# An antibody interface on a bacterial helix-turn-helix protein

The surface covered by this antibody Fv consisted of an N-terminal loop and several helices of a bacterial HTH cro/C1-type domain-containing protein. Aromatic and small nonpolar side chains lay there among acidic ones, with basic residues near the N terminus.

Target sequence: MRKLRKFKEVLREDLKNPLEAKAYLEVALENYEEDNDTEAFLMALRDVAEAQGGISKLAQRTHLNRQNLYRALSNRGNPKLDTIGIILHGLGFKLSIQTLNQSNVHANH

Starting binder: VH: QVQLKESGPGLVAPSQSLSITCTVSGFSVQYSQIHWVRQPPGKGLEWLGVIFFRGRIEYNSALMSRLSINRDNSKSQVFLKLNSLQTDDTAIYYCARSNFSRGRGFHYWGQGTLVTVSA VL: DIQMTQSPASLSASVGETVTITCRASENIENYFAWYQHKQGKSPQLLVYNADTLAEGVPSRFSGSGSGTQFSLKINSLQPEDFGSYYCQHFLTFSITFGGGTKLEIK

The two are predicted to dock like this:
Amino acid sequence: MRKLRKFKEVLREDLKNPLEAKAYLEVALENYEEDNDTEAFLMALRDVAEAQGGISKLAQRTHLNRQNLYRALSNRGNPKLDTIGIILHGLGFKLSIQTLNQSNVHANH
Amino acid sequence: QVQLKESGPGLVAPSQSLSITCTVSGFSVQYSQIHWVRQPPGKGLEWLGVIFFRGRIEYNSALMSRLSINRDNSKSQVFLKLNSLQTDDTAIYYCARSNFSRGRGFHYWGQGTLVTVSA
Amino acid sequence: DIQMTQSPASLSASVGETVTITCRASENIENYFAWYQHKQGKSPQLLVYNADTLAEGVPSRFSGSGSGTQFSLKINSLQPEDFGSYYCQHFLTFSITFGGGTKLEIK
């Protein structure tokens, strides 16, 4: 019998799937729309980066300085928009715009 | 606005099963983490399990042989089933949504539904 | 699994007093920790998350502190609406556990 694994370890396995990672980041953005919590969104980006081999590998793909990338995704980071765009591209995603009529996901109807 | 509401059977006999439905609105159930928690009379809160955005399910290890959690995304519903009921399964049952951040706890709760298991 | 040991189990206090409730985790849970208030007939209400951050709408007389294995909830200048039960909780693993609860009663 194996002991129950830490949430972070299980999450890393799940986020290796790109559809899971996309859904995870979408939920993180929905939460951000509700509470404006930048730290929580940066945590979601870190979680996806860790599933893809970590900050060092992301820095290689994006050609960003490793120390700057680590700082940008830290719990006190405040990356600029161009940095967020570069990070998302390195993770396999891009920014897009939705109208407020479509961005709300409702339980049925 | 985020809302959750439990609907359960009220009174159930021992050895049978209970089924509780959590109906949600104001968010996408398929991208959410929905937890089940119960409180027996005069006792504390007991976590029962969770279903994640991809449908991964985790259970309280003490109850996992009798529990199942399922989800119907098209109806915005999460279901709890507990088999082989005993009288000590009498409790108020809650569904709750955790925020995406792992350190945020259960911010949104349903009103709870009392299930009494009695011969 | 991670045990959450909460103390005291019950506490009597008067309006205007300051009380402290503590919770100990059986292993390091970092700051994956929350406090809830639970009044009879109502749903639990999140008070504090990330160990020290007040949830939206919670009065500033509440404060949380701690990290690792030791956590506290402090309630300054108790008000009549503060009486009820309080629970701690961890989120480090999927086997989520609550503390045993503290019943705060008016004296």

Every structure and outcome described here was predicted, and none was measured. Residues were numbered sequentially along each chain. Each step was compared with the incumbent, the best design up to that point.

## The CDR3 loops and their neighbours

The first step was heavy-chain R97N/Y108M. Arg97 had hydrogen-bonded to target Asn31 and formed a salt bridge with target Glu34, which Tyr108 grazed. The predicted verdict was an impaired binder. No reliable pose emerged; losing the charge pair may have contributed, although neither mutation was isolated.

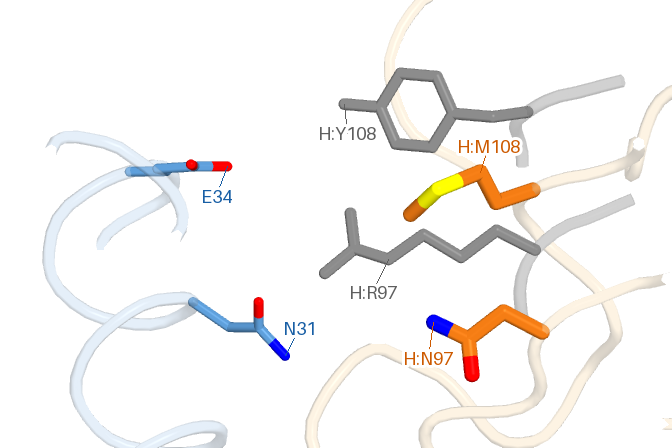
Heavy-chain R97N/Y108M near target Asn31 and Glu34, with old side chains in gray, new ones in orange and target residues in blue. These views use one predicted model apiece and draw its polar contacts as dashes; a bond that most other predictions lack is treated as absent in the text.

Next, heavy-chain E58D accompanied light-chain L92Y. Glu58 had lacked a steady contact, while Leu92 shared a backbone hydrogen bond with target Phe7. Predicted binding became neither tighter nor weaker. Asp58 paired with target Arg5, and Tyr92 kept the backbone bond while packing against and hydrogen-bonding to target Lys6, without evident benefit.

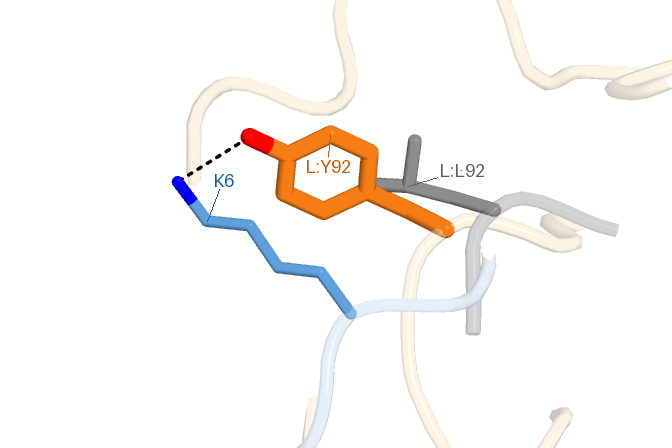
Light-chain L92Y beside target Lys6.

Heavy-chain F27L altered a CDR1 residue with no stable target contact. The mutation strengthened the predicted association and entered the incumbent. The pose shifted, Leu27 packed against target Glu30, and heavy-chain Tyr31 gained a backbone hydrogen bond to target Asn31. Leucine's shape may have let the loop settle differently.

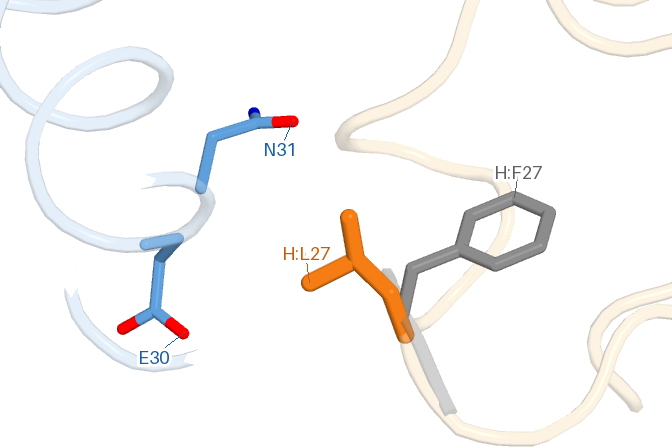
Heavy-chain F27L near target Glu30 and Asn31, with the old binder superposed on the new pose.

Heavy-chain R102N was combined with light-chain S95P. Arg102 had rested against target Met43, and Ser95 had brushed target Leu4. Predicted binding dropped sharply. Both replacements made only glancing contacts, and the pose moved, breaking the new bond to target Asn31. Either the shorter, neutral asparagine or proline's constrained backbone could have been responsible.

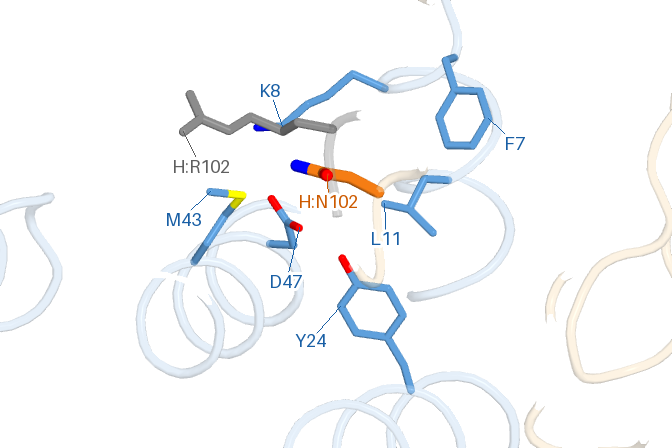
Heavy-chain R102N with target Phe7, Lys8, Leu11, Tyr24, Met43 and Asp47.

Heavy-chain L27I with light-chain Y32R replaced the leucine against target Glu30 and a tyrosine that skimmed target Lys8. The variant was predicted to fall behind the incumbent. The pose shifted, and neither new residue held a contact. Isoleucine's earlier branching may have fitted poorly, or arginine may have been repelled by the lysine.

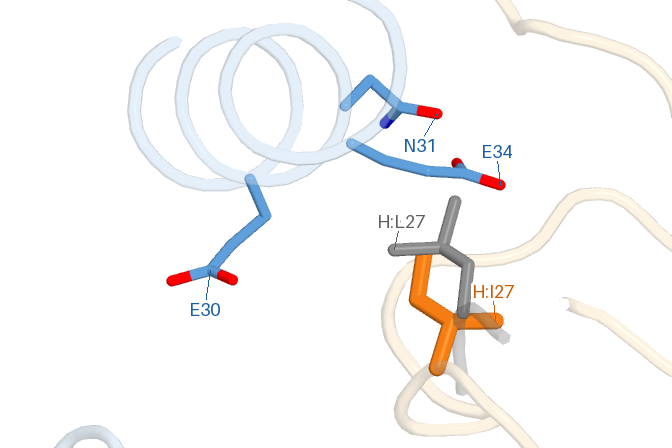
Heavy-chain L27I near target Glu30, Asn31 and Glu34.

Heavy-chain R97I and light-chain E30D changed, respectively, a hydrogen-bond partner of target Asn31 and a salt-bridge partner of target Lys6. The pair was likely a large setback, and it gave no dependable pose. Isoleucine could not replace arginine's polar bonding, though the shorter aspartate might also have mattered.

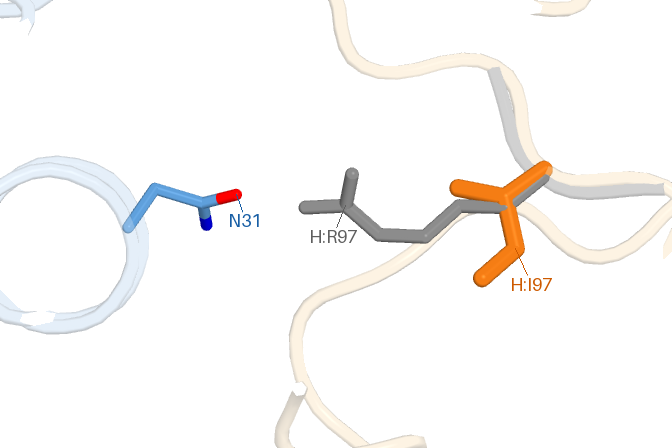
Heavy-chain R97I near target Asn31, with the variant superposed on the earlier pose.

## Heavy-chain CDR2 and the nonpolar helix face

Heavy-chain F53K replaced a ring packed against target Tyr24 and Val27. The computed verdict was a severely impaired binder, and the complex could not be placed with confidence. A flexible, charged side chain was presumably a poor cover for this nonpolar patch.

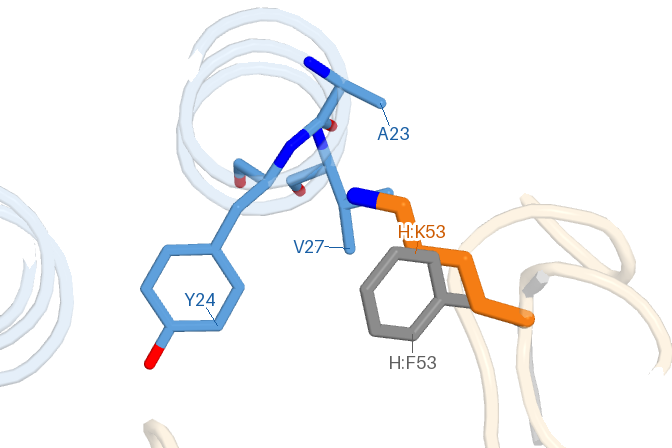
Heavy-chain F53K near target Ala23, Tyr24 and Val27, with the variant superposed on the earlier pose.

Heavy-chain F53W put a larger ring in place of the same phenylalanine. Once it was introduced, predicted binding was about as tight as before, and phenylalanine was retained. Tryptophan covered the same two target residues, suggesting that the site accepted extra aromatic bulk without rewarding it.

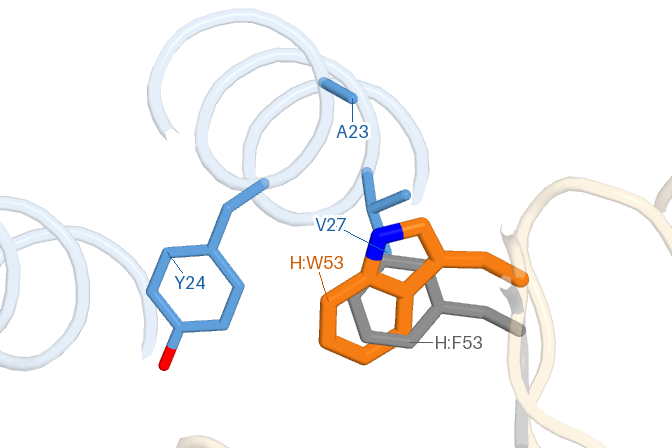
Heavy-chain F53W with target Ala23, Tyr24 and Val27.

## The central loops of both chains

Heavy-chain F100V and light-chain F94V removed two rings. Phe100 had covered target Tyr24, Val27, Ala28 and Asn31, and Phe94 had lain against target Phe7 and Val10. Together the mutations strengthened the predicted association, and both were carried forward.

The valines kept all this packing except that on target Asn31. New backbone hydrogen bonds joined light-chain Val94 to target Arg5 and heavy-chain Ser101 to target Lys8, while heavy-chain Arg102 packed against target Phe7. Smaller nonpolar side chains may have allowed a closer approach, but their separate contributions were unknown.

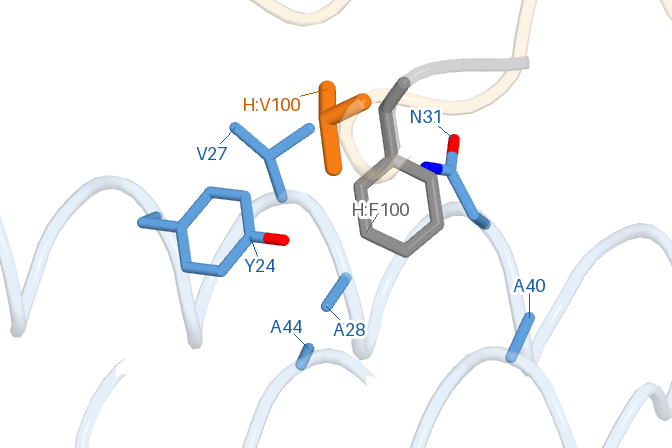
Heavy-chain F100V with target Tyr24, Val27, Ala28, Asn31, Ala40 and Ala44.

In light-chain Y49S/L92T, the original tyrosine had grazed target Glu39, and the leucine had packed on target Lys6 and bonded to the backbone of target Phe7. Modelled binding dropped. Thr92 preserved both contacts and Ser49 made none, but the light-chain Glu30 salt bridge and the heavy-chain Ser101 backbone bond disappeared. The local contacts offered little explanation.

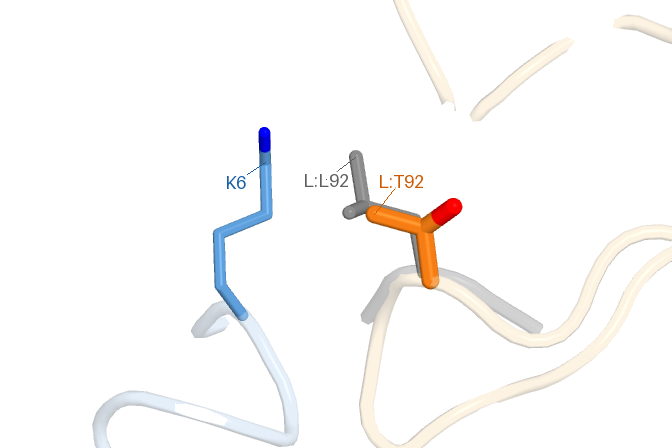
Light-chain L92T beside target Lys6.

Heavy-chain F53I/R56E changed the ring on target Ala23, Tyr24 and Val27 and reversed the charge facing target Asp14. The variant came out far behind the incumbent in prediction. In a shifted pose, Ile53 left its patch and Glu56 paired with target Arg5. Lost aromatic packing and repulsion from the aspartate were both plausible causes.

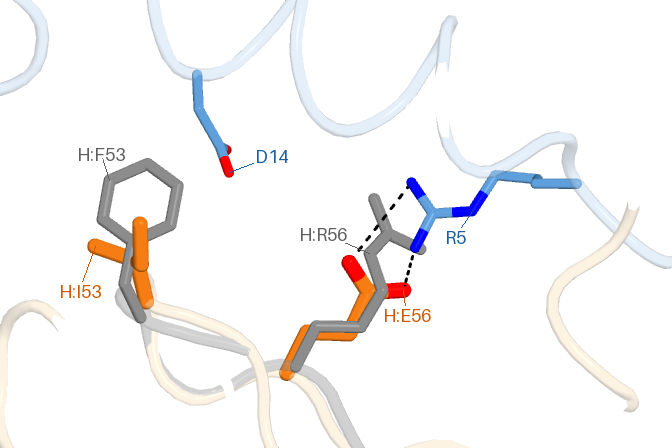
Heavy-chain F53I/R56E near target Arg5 and Asp14, with the old binder superposed on the new pose.

## Heavy-chain CDR3 and its surroundings

Heavy-chain V100T/Y108L altered the valine on target Tyr24, Val27 and Ala28 and the tyrosine that now packed against and hydrogen-bonded to target Glu34. This was likely a setback. Thr100 made a backbone hydrogen bond to target Tyr24 but packed only on Val27, and Leu108 had no steady partner. A hydroxyl may have suited the nonpolar site less well than a methyl group.

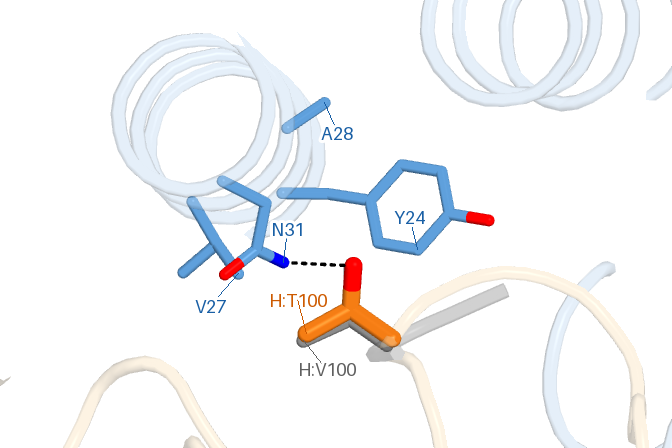
Heavy-chain V100T with target Tyr24, Val27, Ala28 and Asn31.

Heavy-chain V100E changed the same valine, together with light-chain T93K, where threonine had contacted target Leu4 and Arg5. The prediction was a greatly impaired binder. The pose moved, and both new residues made only marginal contacts. Burying a carboxylate was probably costly, as placing lysine beside the basic N terminus may also have been.

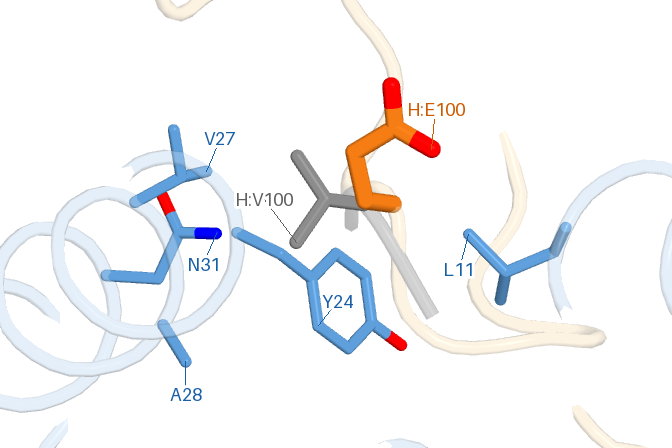
Heavy-chain V100E with target Leu11, Tyr24, Val27, Ala28 and Asn31.

Heavy-chain R102K conserved the charge of the residue packed against target Phe7. With it, predicted binding became weaker. Lys102 lay against target Met43 instead, and the neighbouring Ser101 lost its backbone bond. Charge alone seemed insufficient, perhaps because arginine's flat guanidinium group packed better here.

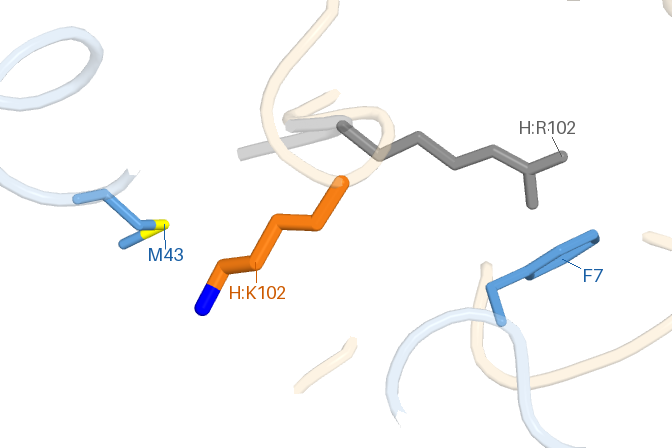
Heavy-chain R102K with target Phe7 and Met43.

Heavy-chain Y108H returned to the tyrosine bonded to target Glu34. It did not appreciably alter the predicted association, and tyrosine was kept. His108 made no steady contact, so that bond appeared dispensable. This pointed tentatively to the accompanying mutations in the two earlier steps involving position 108.

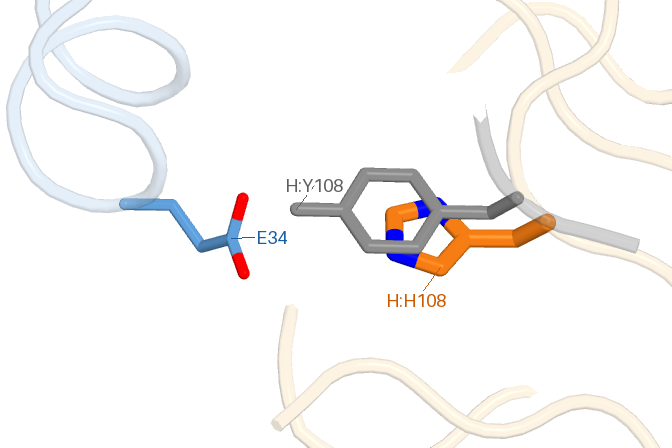
Heavy-chain Y108H near target Glu34.

Heavy-chain S101V was paired with light-chain I96V. Ser101 had packed on target Met43 and made its backbone bond to target Lys8, whereas Ile96 had no stable contact. Predicted binding rose, and both mutations joined the incumbent.

Val101 packed against target Ala40, Met43 and Ala44, while Val96 still lacked a steady partner. Heavy-chain Asn99 gained a hydrogen bond to target Asp35, and heavy-chain Arg104 moved its packing to target Glu39 and Ala40. Filling this nonpolar patch was a plausible explanation, although an indirect light-chain effect could not be excluded.

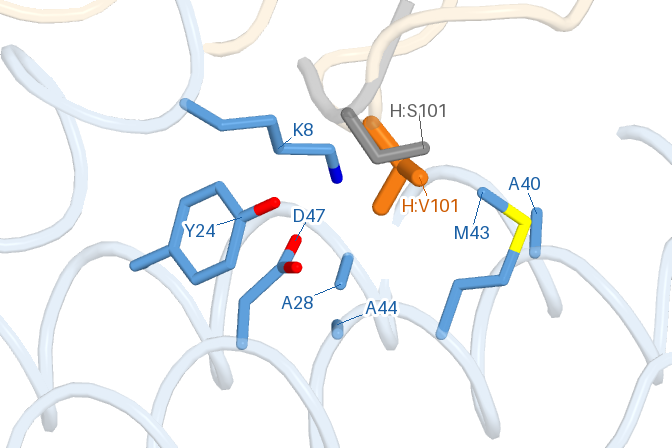
Heavy-chain S101V with target Lys8, Tyr24, Ala28, Ala40, Met43, Ala44 and Asp47.

Heavy-chain Y31S/R102K replaced the tyrosine on target Val27 and the arginine on target Phe7. The variant was expected to finish behind the incumbent. Ser31 hydrogen-bonded to target Glu30 and Asn31, and Lys102 packed on target Phe7 and Lys8, but heavy-chain Arg97 lost its salt bridge to target Glu34. Since R102K had been unfavourable alone, the serine's effect remained unresolved.

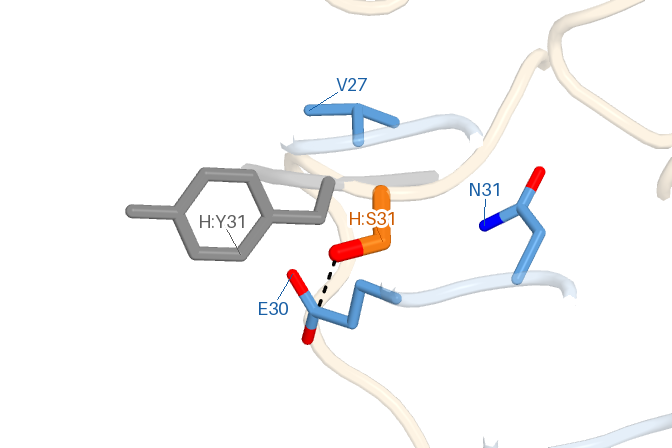
Heavy-chain Y31S with target Val27, Glu30 and Asn31.

## The complete interface

The best design carried heavy-chain F27L/F100V/S101V and light-chain F94V/I96V. It was predicted to bind far better than the starting antibody, with a confidently modelled interface.

Final binder: VH: QVQLKESGPGLVAPSQSLSITCTVSGLSVQYSQIHWVRQPPGKGLEWLGVIFFRGRIEYNSALMSRLSINRDNSKSQVFLKLNSLQTDDTAIYYCARSNVVRGRGFHYWGQGTLVTVSA VL: DIQMTQSPASLSASVGETVTITCRASENIENYFAWYQHKQGKSPQLLVYNADTLAEGVPSRFSGSGSGTQFSLKINSLQPEDFGSYYCQHFLTVSVTFGGGTKLEIK

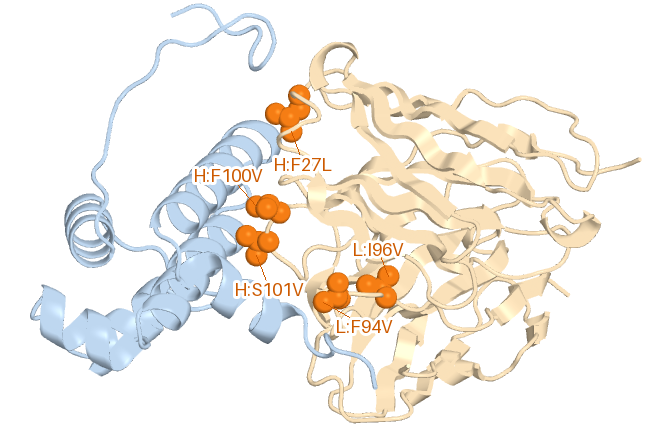
The final complex, with the target in pale blue, the binder in pale orange and side chains differing from the start as orange spheres.

The predictions favoured a nonpolar centre. Target Ala23, Tyr24 and Val27 suited an aromatic residue at heavy-chain 53. The best design placed compact valines at heavy-chain 100 and 101, against target Tyr24, Val27 and Ala28 and target Ala40, Met43 and Ala44 respectively, though each arrived with a second mutation. Target Phe7 was surrounded by heavy-chain Phe52 and Arg102 and light-chain Val94, and was bonded to the backbone of light-chain Leu92. Leucine was favoured at heavy-chain 27, although its direct contact did not persist.

Around this centre, heavy-chain Arg54, Arg56 and Arg97 paired with target Glu20, Asp14 and Glu34 respectively, and heavy-chain Arg104 with target Asp37 and Glu39. The predictions argued against lysine at heavy-chain 53 or 102 and, less directly, against polar residues at heavy-chain 100 or the loss of arginine at heavy-chain 56 or 97. They favoured close nonpolar packing bordered by arginines, whereas additional polar contacts did not by themselves assure a gain.